The target is N-acetylglutamate synthase from Bacteroidota, possibly a single domain of it.

Target sequence: MKINYHKKKFKAVDNSATGEVDQNTLFHYSQEGDVLWAVYQGSKIRLGTITGVVKEDGTLEFSYQHVNEHGEIKSGKCVSQPEILEDGRIKLHEQWQWDNDGSRGESILEEVKLSDN

Starting antibody Fv, with its heavy chain (HC) and light chain (LC) each numbered sequentially: VH: EVQLVESGGGLVQPGGSLRLSCVASGFTFSNYFMNWVRQAPGKGLEWLSYISTRGNTIYYADSVKGRFTISRDNAKNSMYLQMNSLRAEDTAVYYCVRKRGGSESEDESDIKGSWGQGTLVTVSS VL: DIVMTQSPLSLPVTPGEPASISCRSSQSLKFVDDSFLDWYLQKPGQSPQLLIYLATNRLSGVPDRFSGSGSGTDFTLKISRVEAEDVGVYYCMQSLFRITFGQGTRLEIK

Backbone model:
Amino acid sequence: MKINYHKKKFKAVDNSATGEVDQNTLFHYSQEGDVLWAVYQGSKIRLGTITGVVKEDGTLEFSYQHVNEHGEIKSGKCVSQPEILEDGRIKLHEQWQWDNDGSRGESILEEVKLSDN
Amino acid sequence: EVQLVESGGGLVQPGGSLRLSCVASGFTFSNYFMNWVRQAPGKGLEWLSYISTRGNTIYYADSVKGRFTISRDNAKNSMYLQMNSLRAEDTAVYYCVRKRGGSESEDESDIKGSWGQGTLVTVSS
Amino acid sequence: DIVMTQSPLSLPVTPGEPASISCRSSQSLKFVDDSFLDWYLQKPGQSPQLLIYLATNRLSGVPDRFSGSGSGTDFTLKISRVEAEDVGVYYCMQSLFRITFGQGTRLEIK
């Protein structure tokens, strides 16, 4: 199944507590072919970026990096599995890992309705 | 030393209800998605449900959807499974399970303690 | 969901002989440098016990006759010399996403 992430917005609805993304962090996804990129910010995130690929089944594999509220540059890897909700929105089930110490966490992102801004 | 302890199992009649508890210690419970897994006598392992760290996301296996309700209380380091409309096929040992990949560094003691010892539920007339 | 397929489902073995159990996933379990595949042994009358985590790492206290190999979608658990205490049901489990299990492989001494 091919899923197109271009111009879709996401927000985090859940995350492991050592993750820095929360429900006030907004993600702006872009896609060209099988290449994915994004910008995210809000709450503890001053600015974050994503670069990665979209697999044939819609799974995302990407690297992320951001400047947190303390001015630290944090980076990691993520694999993200899509679920299509009954209303057509995308929910993302994510496993992530910090680059610096290898610690892992899980997060859930959900597509934001276009009418919200 | 990660530990998970299930309780609340017992004998119940078909159509009855039972509430299982899982109490966690040795890790920051609120950092982890939590799971229920069961095993019927002579059968394989079956995943039943998970609940996200704050309870915003909950999923059920089709076999229990609509009958079982997972919940958690992070202040008490506890997860629950409310089982209603019980059937003979729900007879099983029920385990609470912590998945690897939480926010804390893993070591072998954390990996070993990611499963509870199980609590037996018997549904019989 | 990620489907886990074990083979064989029944494995009678003569004591002292090697045994090999295969597990295949419907999707890659690899993330960064690790494959999210664990092996468990359930001895008769007991709860499942972890043997191998992240495909290849033998848990402390597990005999060195047990080894795990594979990456991605194809995984193998090997026992170099089967002993009577190895009797039970072996399960593979993936934890990259929603937990799923193989059907189990019943190992018996013949």

All structures and binding effects described here are computed, and none has been measured.

## Trial 1: HC F33S and T53P

With HC F33S and T53P together, predicted affinity increases greatly. In CDR-H1, F33 packs against target E106 and I108, whereas the small, polar S33 hydrogen-bonds to E106 through both backbone and side chain. In CDR-H2, P53 trades the threonine's hydrogen bonds to target D14 and the N15 backbone for packing against N15 and S16.

Nearby, HC S30 and N31 gain hydrogen bonds to the backbone of target A17, and N31 to that of T18, although HC Y50 loses its bond to target H93. A smaller side chain and a stiffer loop may let CDR-H1 settle closer to the target, but neither edit can be credited alone. Both enter the parent sequence, the best design so far.

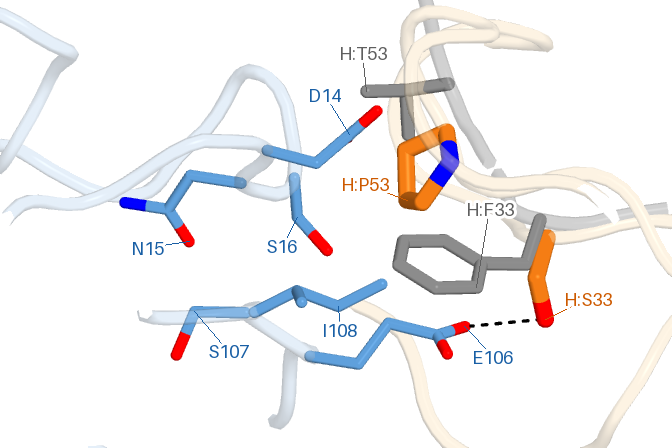
HC F33S and T53P near target D14, N15, S16, E106 and I108, with old side chains gray, new ones orange and target residues blue. The close-ups each come from a single predicted structure, whose polar contacts are dashed; a bond that most other predictions lack is treated as absent in the text.

## Trial 2: HC R54Q

The edit HC R54Q is predicted to stabilize the complex. Arginine and glutamine make the same contacts here: each packs on target D14, bonds to it through the backbone, and hydrogen-bonds to the backbone of target N15. The contacts therefore do not explain the gain, though a shorter, neutral side chain may be easier to order and partly bury. Q54 is carried forward.

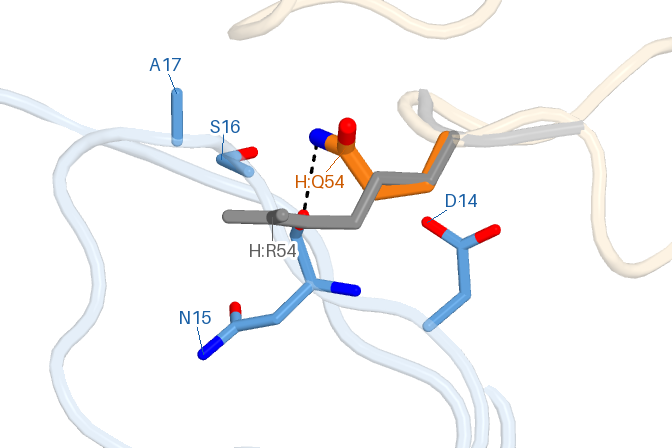
HC R54Q beside target D14, N15, S16 and A17.

## Trial 3: HC G55L

HC G55L makes the modelled interface deteriorate sharply. Leucine keeps the glycine's backbone hydrogen bond to target D14 but adds no packing, and HC K99 stops packing on target E106. Glycine can adopt backbone angles that are costly for other residues, so leucine may strain this CDR-H2 turn. The parent sequence keeps G55.

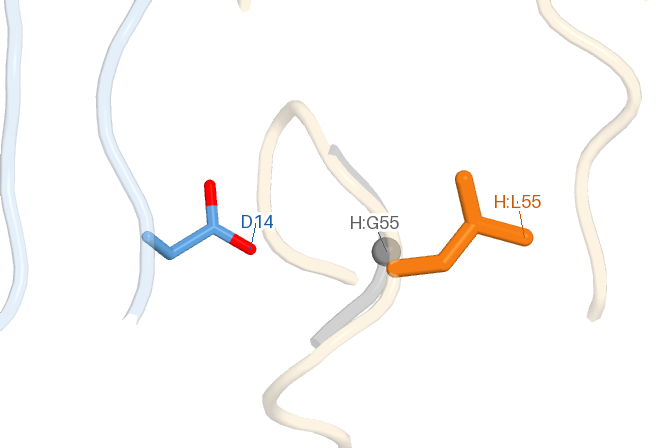
HC G55L next to target D14.

## Trial 4: HC Q54L and LC F97V

The design carrying HC Q54L and LC F97V is predicted to bind much worse. L54 still contacts target D14, but its nonpolar side chain cannot supply the hydrogen bond to the target N15 backbone. In CDR-L3, F97 spans target V79, Q81 and H93, while the smaller valine reaches only Q81.

Elsewhere, HC N31 loses a hydrogen bond to target T18 and HC Y50 gains one to target E106. Either edit could account for the decline, and neither is kept.

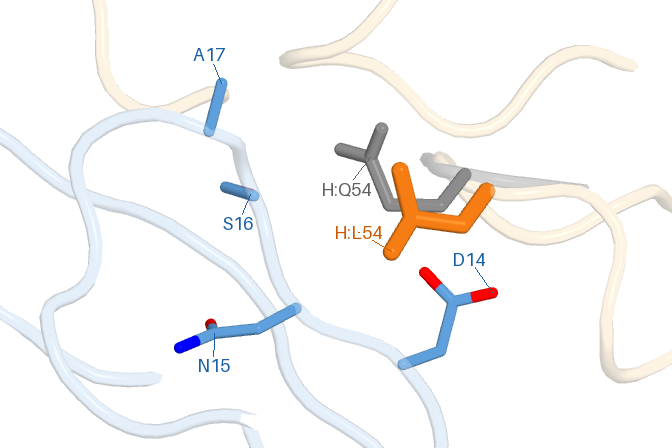
HC Q54L with target D14, N15, S16 and A17.

## Trial 5: HC Y50H and T57W

For HC Y50H with T57W, the predicted effect is negative. Y50 only grazes target E106 and I108, and histidine retains just the marginal contact with E106. W57 extends the threonine's packing on target I108 to K91.

New contacts also appear elsewhere, including a backbone hydrogen bond from HC G101 to target G105 and a salt bridge between HC E104 and target R104. These additions do not explain the result; tryptophan may be too bulky, or the tyrosine may support the surrounding loops. Both edits are dropped.

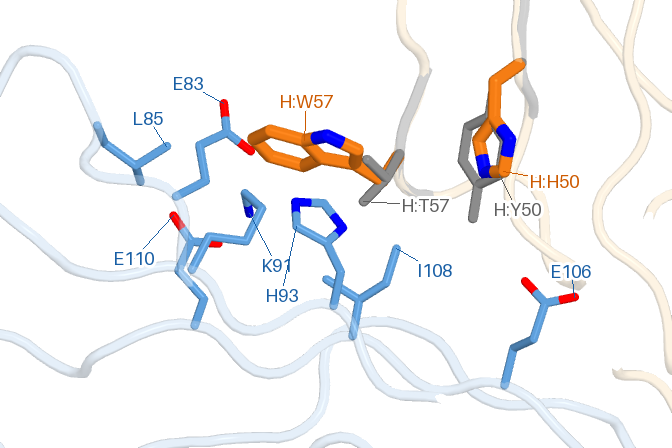
HC Y50H and T57W among target E83, K91, H93, E106 and I108.

## Trial 6: HC Y32R

Predicted affinity decreases with HC Y32R. Tyrosine has only a glancing contact with target E106, and arginine does no more, forming no salt bridge despite its complementary charge. Packing on target Q95 shifts from LC L96 to LC F36. The cause is unclear, although the aromatic ring may help shape CDR-H1. Y32 stays.

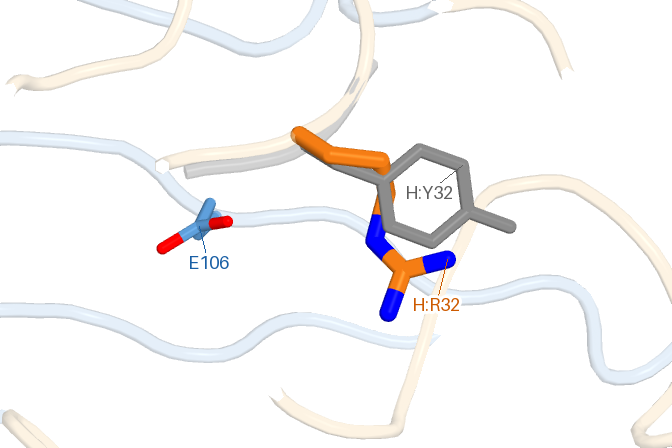
HC Y32R near target E106.

## Trial 7: HC P53L and Q54R

Combining HC P53L and Q54R is predicted to destabilize the complex severely. L53 packs on target N15 and S16 as proline does, but R54 keeps only its packing on target D14, losing the hydrogen bonds to D14 and N15. HC S30 and N31 also lose bonds to target A17 and T18. New bonds from HC N56 to target D14 and HC T57 to target K91 apparently do not compensate.

Arginine makes the missing position 54 bonds when paired with P53, before the edit in trial 2, which suggests that proline helps position the loop. The parent sequence is unchanged.

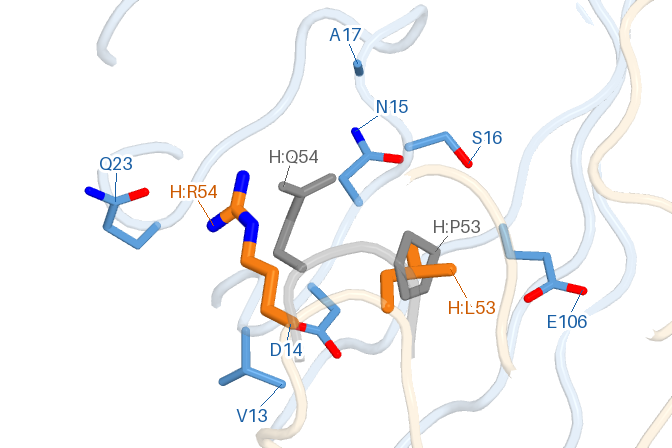
HC P53L and Q54R alongside target D14, N15, S16 and A17.

## Trial 8: HC T57V and E104S

When HC T57V is paired with E104S, the modelled interface improves. Valine resembles threonine in shape and still packs on target I108, with a methyl group in place of the hydroxyl, which suits that hydrophobic partner. In CDR-H3, E104 lies close to the similarly charged target D101, while the neutral S104 just brushes target G102 and R104.

HC K99 loses its packing on target E106. Better hydrophobic matching, relief of repulsion or both could underlie the gain. Both edits join the parent sequence.

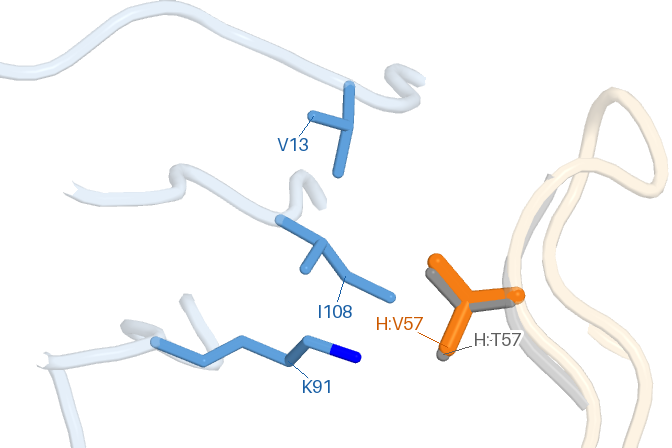
HC T57V with target V13, K91 and I108.

## Trial 9: HC G101L and K112I

HC G101L and K112I leave predicted affinity essentially unchanged. Both lie in CDR-H3, where G101 scarcely meets target R104 and leucine packs on R104 and G105. Neither lysine nor isoleucine at HC 112 makes a steady target contact.

HC R100 is no longer close to the like charge of target R104, but LC L96 loses its packing on target Q95, so gains and losses may cancel. Neither edit is adopted.

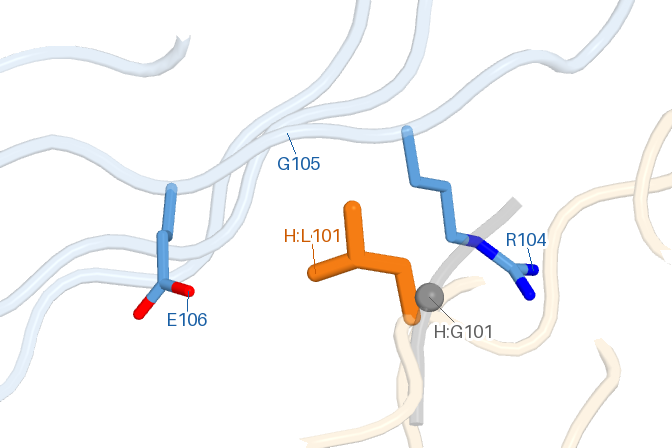
HC G101L beside target R104, G105 and E106.

## Trial 10: HC G101L and LC K30R

The predicted effect of HC G101L with LC K30R is neutral. Leucine now packs on target R104, G105 and E106, LC F31 gains packing on R104, and the repulsion between HC R100 and target R104 again disappears. LC position 30, in CDR-L1, has no stable target contact with either side chain.

Both pairings suggest that HC 101 has room for leucine but draws little benefit from it. The parent sequence stays as it is.

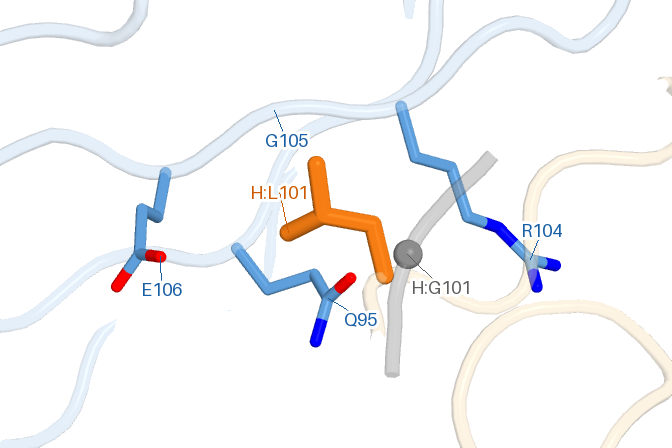
HC G101L with target Q95, R104, G105 and E106.

## Trial 11: HC G55L

On the parent sequence that now includes HC V57 and S104, HC G55L is predicted to bind worse. The backbone bond to target D14 survives, with no added side-chain contact, while LC L96 loses its backbone hydrogen bond to target Q95. The decline is smaller than in trial 3, but seeing it in both backgrounds supports the inference that the turn prefers glycine. G55 remains.

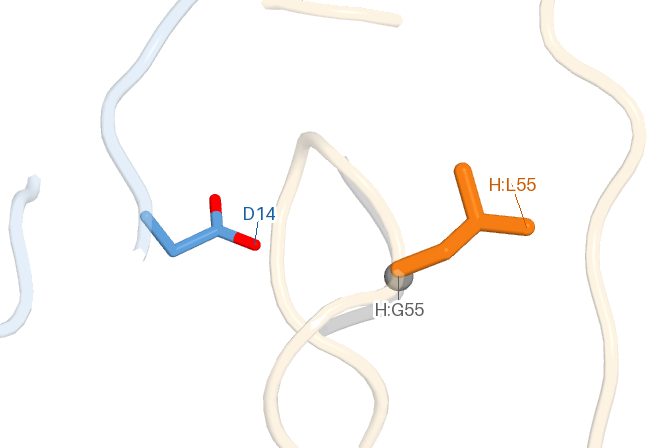
HC G55L and target D14.

## Trial 12: LC F31Y

LC F31Y is predicted to destabilize the complex. This CDR-L1 phenylalanine lies across two target strands, packing on K77, C78, V79, Q95, W96 and Q97. Tyrosine preserves that packing and adds hydrogen bonds to the backbone of target K77, Q95 and Q97, but LC L96 loses its backbone bond to Q95.

Burying the hydroxyl may cost more than its bonds return, or it may nudge the light chain out of position. F31 is retained.

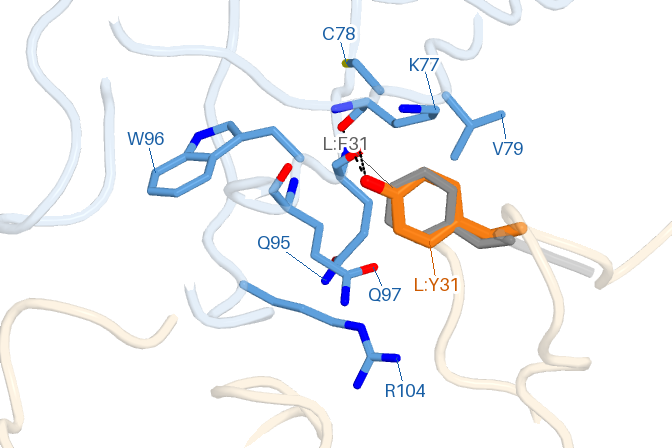
LC F31Y against target K77, C78, V79, Q95, W96 and Q97.

## Trial 13: LC D34R

With LC D34R, predicted affinity holds about level. The CDR-L1 aspartate forms a salt bridge with target R104, whereas arginine places a like charge beside it, and LC L96 loses packing on target Q95. These changes would suggest a penalty, so the salt bridge may contribute little, perhaps because water screens the charges. The edit is not carried forward.

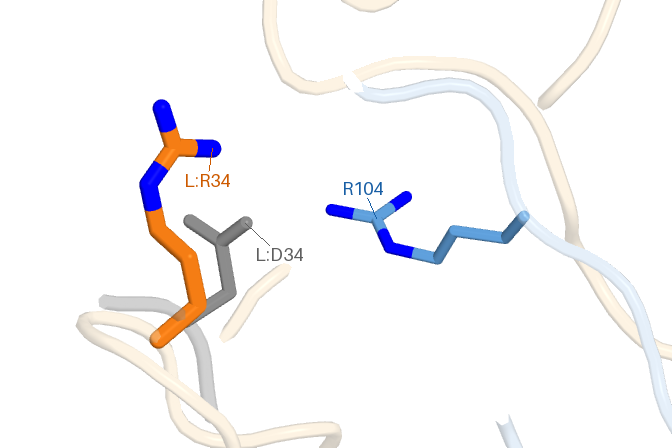
LC D34R near target R104.

## Trial 14: HC S52R and LC F31L

The modelled interface deteriorates greatly with HC S52R and LC F31L. In CDR-H2, S52 packs on and hydrogen-bonds to target D14. Arginine keeps the packing, forms salt bridges with target D14 and E106, and bonds to the E106 backbone. LC L31 retains most of the phenylalanine's contacts but loses target V79.

Although HC K99 and S103 gain contacts, HC S30 and N31 lose hydrogen bonds to target S16 and A17. The long arginine may displace CDR-H1, and leucine may cover the strands less well than a flat ring; their shares cannot be separated. Neither edit is kept.

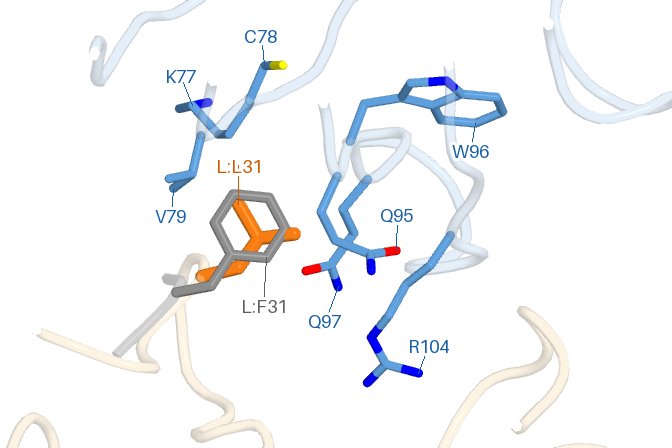
LC F31L with target K77, C78, V79, Q95, W96 and Q97.

## The resulting design

The best design overall comes from trial 8. It carries HC F33S, T53P, R54Q, T57V and E104S with an unchanged LC, and is predicted to bind far better than the start, with a confidently modelled interface.

Final sequence: VH: EVQLVESGGGLVQPGGSLRLSCVASGFTFSNYSMNWVRQAPGKGLEWLSYISPQGNVIYYADSVKGRFTISRDNAKNSMYLQMNSLRAEDTAVYYCVRKRGGSSSEDESDIKGSWGQGTLVTVSS VL: DIVMTQSPLSLPVTPGEPASISCRSSQSLKFVDDSFLDWYLQKPGQSPQLLIYLATNRLSGVPDRFSGSGSGTDFTLKISRVEAEDVGVYYCMQSLFRITFGQGTRLEIK

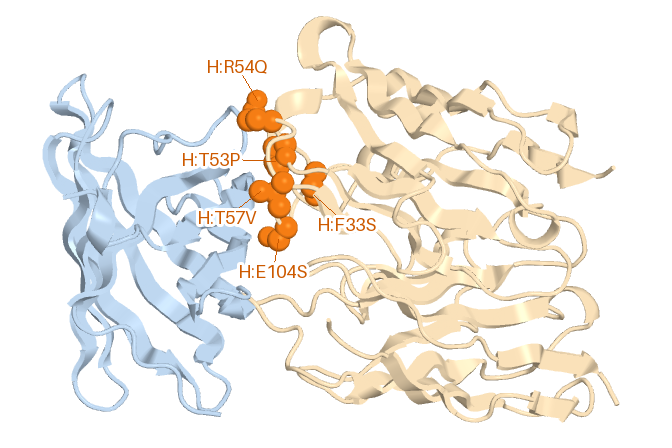
The whole final complex, with the target pale blue, the binder pale orange and side chains that differ from the start as orange spheres.

## What the target wants

Along target V13 to T18, the predictions favor a close hydrogen-bonding fit from HC S30, N31 and CDR-H2. The preferred loop has a small serine at HC 52, proline at 53, neutral polar glutamine at 54 and glycine at 55, with N56 also bonding to target D14. Target E106 is met by the small, polar HC S33 and a salt bridge from HC K99. The favored design also sets HC Y50 and a compact hydrophobic V57 against target I108, and a neutral residue at HC 104. Several of these preferences rest on paired edits.

On the neighboring strands, the predictions favor keeping LC F31 across target K77 to V79 and Q95 to Q97, and LC F97 on target V79, Q81 and H93. LC L96 bonds to target Q95 and HC Y59 to target E83, K91 and H93, though neither position is edited here.

The predictions argue against leucine at HC 55, arginine at HC 32 and a hydroxyl on the LC 31 ring, and less directly against bulky side chains at HC 52 and 57. Edits at HC 101, HC 112, LC 30 and LC 34 bring no predicted gain. Extra contacts alone are a poor guide, especially when they come at the expense of the hydrogen bonds to target S16, A17, T18 or Q95.